Tuning an antibody Fv against a bacterial YjgF-family protein

The binder covers two helical stretches and an adjoining loop of its target, a putative translation initiation inhibitor of the YjgF family. This surface mixes hydrophobic and charged side chains. All structures and outcomes here come from computation, not from measured binding.

Target: MAPKQVIKTSNAPDPVGPYNQAIKAGDFIYCSGQIAIDPAVNEITCLGDIEKETFQVLKNLAEVLKAGGAKIDDVIKTTIYLTDLSNFQIVNKVYSDFFNIENPPARACVEVSSLPKGVLVEIDCIAFLD

Starting design: VH: QVQLVQSGAEVKKPGSSVKVSCKASGGTFSKYSFSWVRQAPGQGLEWMGGIIPTSGIINYAQKFQGRVTITADESTSTAYMELSSLRSEDTAVYYCARGSEYSFARLDIWGQGTMVTVSS VL: DIQMTQSPSTLSASVGDRVTITCRASRDVIFQLAWYQQKPGKAPKLLIYLTIFLQSGVPSRFSGSGSGTEFTLTISSLQPDDFATYYCQQTYDQSDLTFGGGTKVEIK

Structure prediction before any mutation:
Amino acid sequence: MAPKQVIKTSNAPDPVGPYNQAIKAGDFIYCSGQIAIDPAVNEITCLGDIEKETFQVLKNLAEVLKAGGAKIDDVIKTTIYLTDLSNFQIVNKVYSDFFNIENPPARACVEVSSLPKGVLVEIDCIAFLD
Amino acid sequence: QVQLVQSGAEVKKPGSSVKVSCKASGGTFSKYSFSWVRQAPGQGLEWMGGIIPTSGIINYAQKFQGRVTITADESTSTAYMELSSLRSEDTAVYYCARGSEYSFARLDIWGQGTMVTVSS
Amino acid sequence: DIQMTQSPSTLSASVGDRVTITCRASRDVIFQLAWYQQKPGKAPKLLIYLTIFLQSGVPSRFSGSGSGTEFTLTISSLQPDDFATYYCQQTYDQSDLTFGGGTKVEIK
């Protein structure tokens, strides 16, 4: 069994602290939470727009998964962190376009006091490679 | 298996209307959006409009606004598209397609198409 | 509405070639763009959604890229099954999800 493998791509935001974009261990990929940083400019260009933040977050996760050899359909668990649960319907609308319609991942959604850089949403995920 | 089965081919005169049906089977009808896309012979694809049954949202492309009516009947798992004031330019294959639950994106299942011919 | 322009309109290629098809939007669609394949007499088939995501069952030789107004579909090594017409579709404007004019890929 190989040790943990670091997953890295320039198509998602560079880590700004002591973490990796994702770690692959066996058949699993554990993705760090993503916020709406646009990796092309390394800035949040949509701050405070929950719909655009959610699109960018999910795109960043998808690029990390791709770098790890996974597809979005391989995701088995997501966690959604919101600063305001009243945003859930909008997040869910965007979210539903990304994931497998027939077999969506397990999910948790929670409200938190604040998120990095003042964003409205953060999402992490776990994928399983068969 | 999820399938979309459309009503049969139609021949229509100019000025009349056509109503095409699209029956969904093998899945939960209310968990998807349904779009109508047409293709004239030798031409590209045109999105005409769609319906999201859970929310009741119905959108029509600007080109067809005022001539197209899209409805759904959840009890029969059937979507309908009616195009009125038909012209020869409306001769096309009309497809229904299934999309995401909350948007018209990701048309992953398509019906077989219904040929509508408009001629005098 | 958002106008979608595909280029080229027709392209000739041999089995094994790398094929690139371009789609340009008249306005920023961010990354809400899909690619469809259509063979004569058949309904379109979804290949890629949201610019980069392969639909289930689509071979990995297909890939998408781009953002904003410029998007590309790439077939890394063309196979006999890939001779078809390809359409892009913007999914940003949910009131009018316009398609590109199509790109026919023909055998050289």

Numbering runs sequentially along each chain. Binder residues are marked heavy or light, and each variant is compared with the reference, the best design so far.

Variant 1. Heavy Tyr32 packs against target Ile101 and hydrogen-bonds to Glu102, while heavy Tyr102 rests on target Lys93 and Ser96. Is heavy p.Tyr32Ile + p.Tyr102Arg favourable for binding? Result: no, it is predicted to be unfavourable. No reliable pose emerges. Losing either tyrosine's contacts could be responsible.

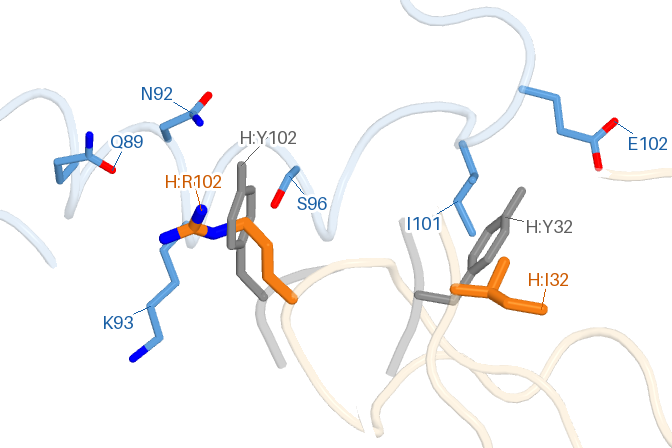
Heavy p.Tyr32Ile + p.Tyr102Arg near target Lys93, Ser96, Ile101 and Glu102, with old side chains gray, new ones orange and target residues blue. Dashes in these pictures mark polar contacts in a single prediction; a bond that most other predictions lack is treated as absent in the text.

Variant 2. Light Phe53, in CDR-L2, lies against target Ala62, Ile72 and Phe98. Could light p.Phe53Asp weaken the interaction? Result: yes, weaker binding is predicted. The complex cannot be placed with confidence. A small, charged carboxylate probably suits this hydrophobic patch poorly.

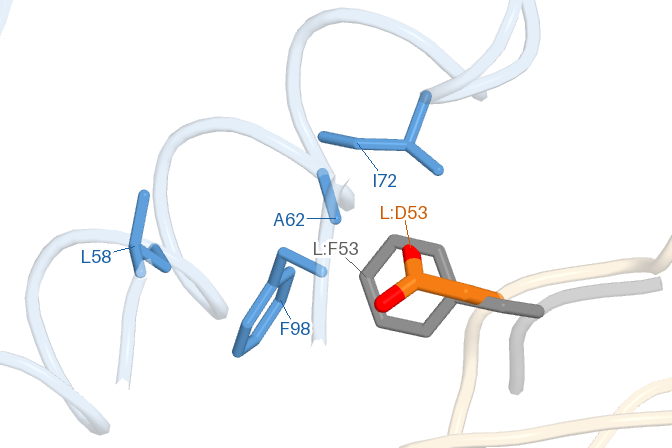
Light p.Phe53Asp beside target Leu58, Ala62, Ile72 and Phe98.

Variant 3. Light Gln32, in CDR-L1, touches target Phe55. Would light p.Gln32Phe mature affinity? Result: yes, the predicted gain is large, and this becomes the reference. The ring packs against target Glu51, Lys93 and Val94. Light Phe31 leaves target Lys59, heavy Ser100 and Arg106 reach target Ile101, and Arg106 adds a hydrogen bond to the target's Phe98 backbone. The ring likely buries the valine and the nonpolar stems of its charged neighbours, helping the whole binder settle.

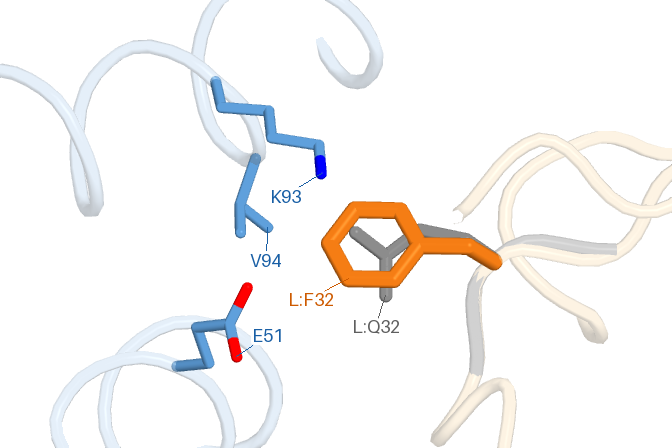
Light p.Gln32Phe with target Glu51, Lys93 and Val94, the earlier binder superimposed on the variant's pose.

Variant 4. Heavy Ala105, in CDR-H3, grazes target Asp97. What does heavy p.Ala105Ser do to the strength of the complex? Result: nothing notable in the prediction, so the reference stays. The serine hydrogen-bonds to Asp97, but that bond may only repay the cost of displacing water.

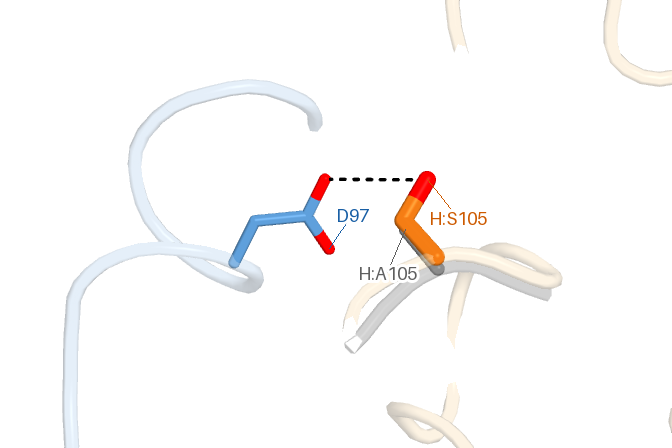
Heavy p.Ala105Ser beside target Asp97.

Variant 5. Light Leu50, in CDR-L2, packs against target Asp97 and Phe98. Can you order light p.Leu50Trp without worrying about losing binding? Result: no, binding is predicted to drop. Tryptophan keeps both partners and adds target Phe55, Leu58 and Val94, but light Tyr49 loses its packing on target Asp97. The bulky ring may crowd its neighbours, so touching more need not mean fitting better.

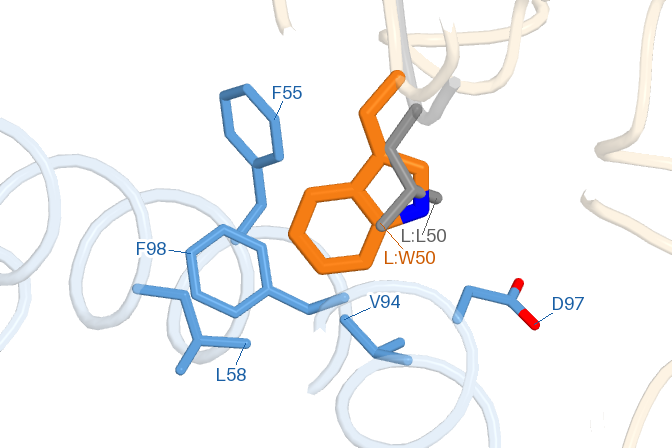
Light p.Leu50Trp among target Phe55, Leu58, Val94, Asp97 and Phe98.

Variant 6. Heavy Asp108 only brushes target Ile101, and light Leu50 sits on target Asp97 and Phe98. Does heavy p.Asp108Phe + light p.Leu50Ile bind better or worse than the reference? Result: far worse, by prediction. Heavy Phe108 meets target Asn100, and light Ile50 adds target Phe55. Despite new hydrogen bonds elsewhere, heavy Tyr32 lets go of target Ile101 and Glu102, and heavy Arg98 loses its salt bridge to Glu102. That disruption plausibly explains the drop, though either mutation could cause it.

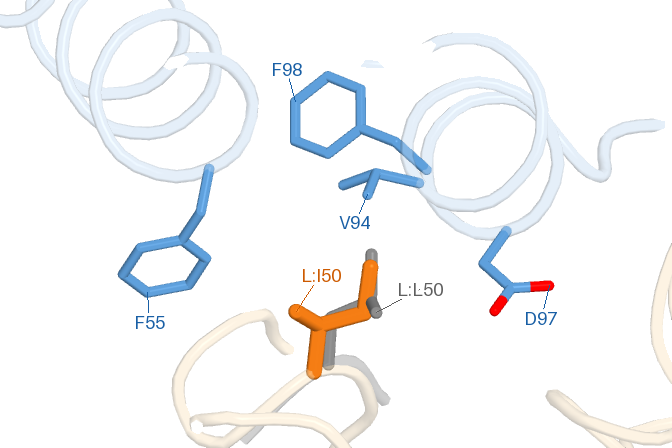
Light p.Leu50Ile near target Phe55, Val94, Asp97 and Phe98.

Variant 7. Heavy Arg106, in CDR-H3, hydrogen-bonds to the backbone of target Asp97, Phe98 and Phe99 and packs on Ile101. Light Ile52 touches target Phe55 and Lys59. Is heavy p.Arg106Tyr + light p.Ile52Thr a favourable change? Result: no, the model finds it unfavourable. Tyrosine trades those bonds for packing on target Asp97 and a backbone hydrogen bond with Asn100, while threonine keeps only target Phe55. Both sites give up contacts, so both may contribute.

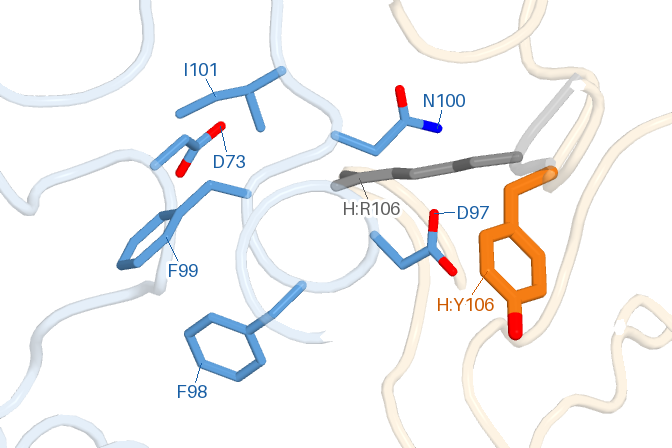
Heavy p.Arg106Tyr along target Asp97, Phe98, Phe99, Asn100 and Ile101.

Variant 8. Heavy Tyr102 rests on target Ser96, and light Phe31 spans target Glu51, Lys52, Phe55 and Val94. Could heavy p.Tyr102Asp + light p.Phe31Leu weaken the interaction? Result: yes, a large weakening is predicted. The aspartate hydrogen-bonds to target Asn92, but the leucine retains only target Phe55. Lost aromatic coverage is a likely cause, although the mutations are not separated.

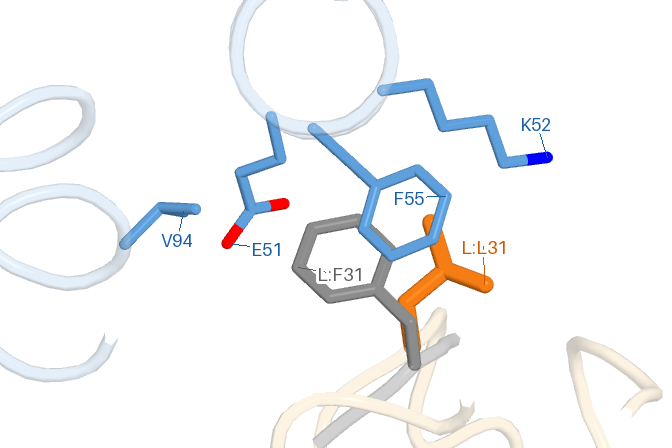
Light p.Phe31Leu facing target Glu51, Lys52, Phe55 and Val94.

Variant 9. Heavy Arg106 holds the target backbone from Asp97 to Phe99. Would heavy p.Arg106Met count as affinity maturation? Result: no, predicted affinity erodes. Methionine packs on target Asp97 and Asn100, but the hydrogen bonds vanish, and other binder residues slip off target Ile101 and Ile72. Arginine's positive, multi-donor tip probably suits the backbone carbonyls at this helix end in a way neither methionine nor tyrosine can.

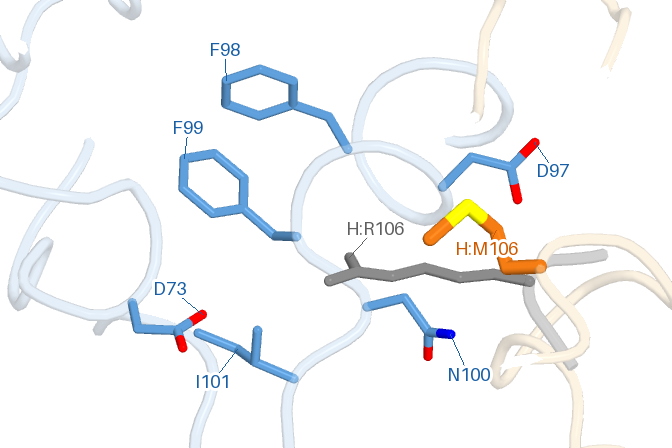
Heavy p.Arg106Met along target Asp97, Phe98, Phe99, Asn100 and Ile101.

Variant 10. Heavy Ala105 skims target Asp97, and light Phe31 covers target Glu51, Lys52, Phe55 and Val94. What does heavy p.Ala105Val + light p.Phe31Ser do to the complex? Result: it greatly weakens it in the prediction. Valine packs against target Asp97, heavy Ser100 loses its hydrogen bond there, and the new serine reaches only target Phe55. As in variant 8, shrinking light Phe31 is a suspect, but the valine may share the blame.

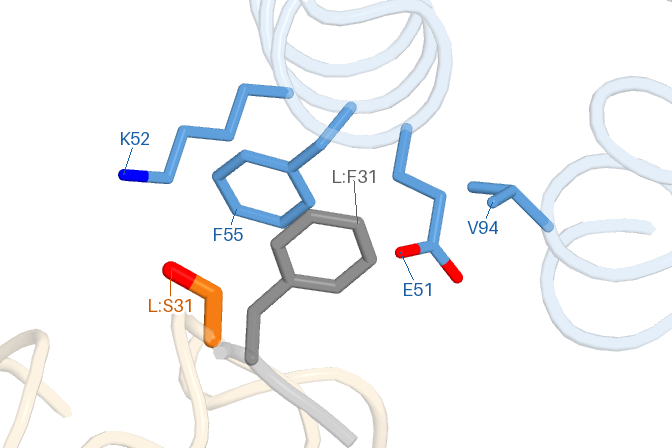
Light p.Phe31Ser facing target Glu51, Lys52, Phe55 and Val94.

Variant 11. Heavy Ile57, in CDR-H2, has no stable target contact, and light Tyr92, in CDR-L3, makes a backbone hydrogen bond with target Lys93. Can you order heavy p.Ile57Thr + light p.Tyr92Lys without fear of losing binding? Result: yes, binding is predicted to improve, and both mutations enter the reference. The threonine makes no lasting contact, and the lysine only grazes target Lys93. Heavy Arg106 gains target Asn100 but loses its Phe99 bond, and packing on target Ile101 thins. These contacts do not explain the gain.

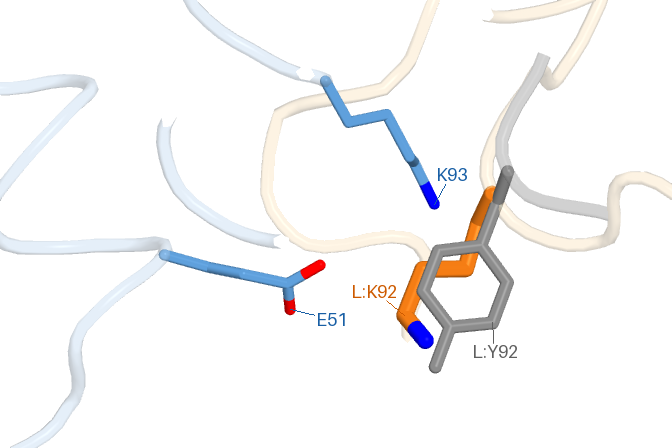
Light p.Tyr92Lys near target Glu51 and Lys93.

Variant 12. Heavy Ser103 hydrogen-bonds to target Asp97, and light Phe53 now packs on target Phe55, Lys59, Ala62 and Phe98. Does heavy p.Ser103Asp + light p.Phe53Trp bind better or worse? Result: predicted binding is far worse. With no dependable pose, the cause is uncertain. The aspartate may repel target Asp97, and tryptophan may overfill the patch.

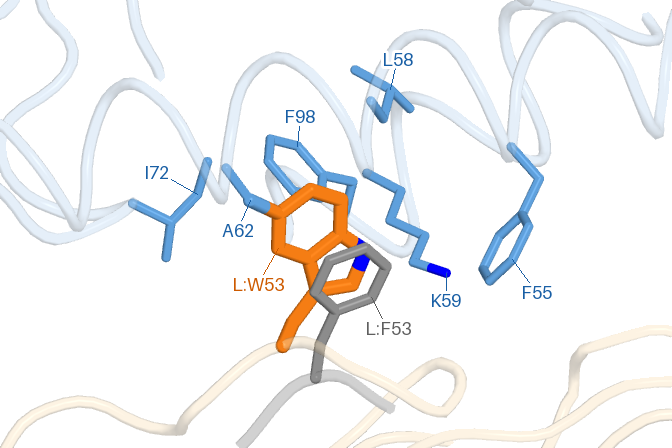
Light p.Phe53Trp among target Phe55, Lys59, Ala62, Ile72 and Phe98.

Variant 13. Light Leu50 and Phe53 both lean on target Phe98, the former also touching Asp97 and the latter Phe55, Lys59 and Ala62. Is light p.Leu50Lys + p.Phe53Thr favourable? Result: no, it is predicted to be strongly unfavourable. The model finds no trustworthy arrangement. Making both side chains polar probably removes the hydrophobic cover of target Phe98.

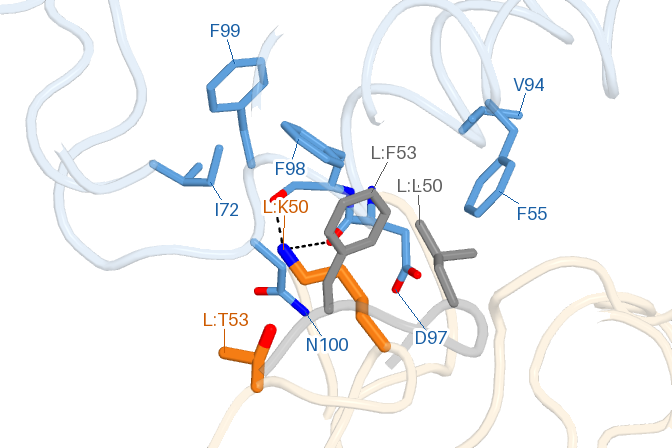
Light p.Leu50Lys + p.Phe53Thr near target Phe55, Ile72, Asp97 and Phe98.

Variant 14. Heavy Ser55, in CDR-H2, makes no persistent contact, and heavy Glu101, in CDR-H3, just brushes target Asn100. Could heavy p.Ser55Leu + p.Glu101Leu weaken the interaction? Result: unlikely; it is predicted to strengthen it, and this becomes the reference. Neither leucine steadily touches the target, yet heavy Tyr32, Arg98 and Ser100 close onto target Ile101, while heavy Arg106 leaves target Asn100. The effect looks indirect, perhaps from removing a negative charge near an acidic stretch, but neither mutation is tested alone.

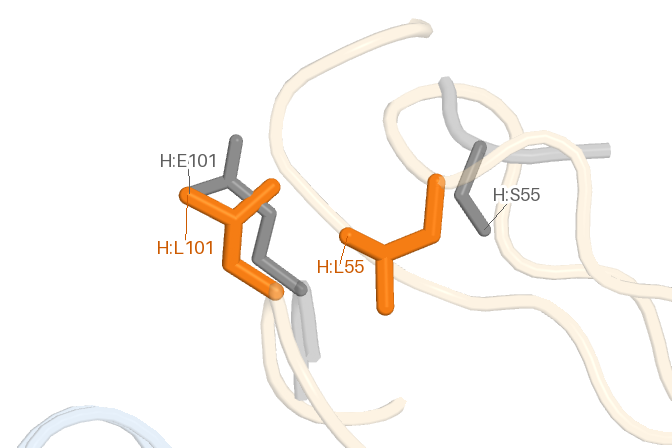
Heavy p.Ser55Leu + p.Glu101Leu, with no target residue near enough to draw.

The best design is variant 14, carrying heavy p.Ser55Leu + p.Ile57Thr + p.Glu101Leu and light p.Gln32Phe + p.Tyr92Lys. It is predicted to bind far better than the start, with a confidently modelled interface.

Final design: VH: QVQLVQSGAEVKKPGSSVKVSCKASGGTFSKYSFSWVRQAPGQGLEWMGGIIPTLGTINYAQKFQGRVTITADESTSTAYMELSSLRSEDTAVYYCARGSLYSFARLDIWGQGTMVTVSS VL: DIQMTQSPSTLSASVGDRVTITCRASRDVIFFLAWYQQKPGKAPKLLIYLTIFLQSGVPSRFSGSGSGTEFTLTISSLQPDDFATYYCQQTKDQSDLTFGGGTKVEIK

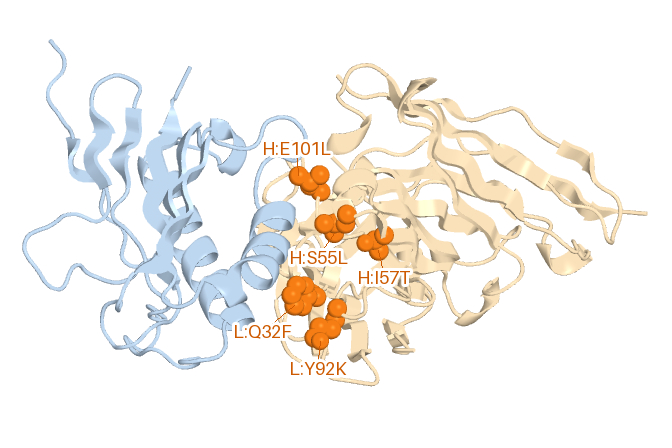
The final complex, target pale blue and binder pale orange, with side chains that differ from the start as orange spheres.

What does this target want? The predictions favour aromatic cover on its helices: phenylalanine at light 32, the only gain traced to a single mutation, and at light 31, together spanning target Glu51, Lys52, Phe55 and Val94. Around target Phe98, they favour fitted hydrophobic side chains, with light Leu50 and Phe53 beside Tyr49 and Ile52.

On the heavy chain, they favour hydrogen-bond donors and positive charge: Ser100 and Ser103 for target Asp97, Arg106 for the backbone from Asp97 to Phe99, and Arg98 for Glu102. Heavy Tyr32 packs on target Ile101, and heavy Tyr102 on target Asn92 and Ser96.

The predictions argue against aspartate at light 53, tryptophan at light 50 and replacing heavy Arg106. On evidence from paired mutations only, they also discourage shrinking light Phe31 or placing an acid beside target Asp97.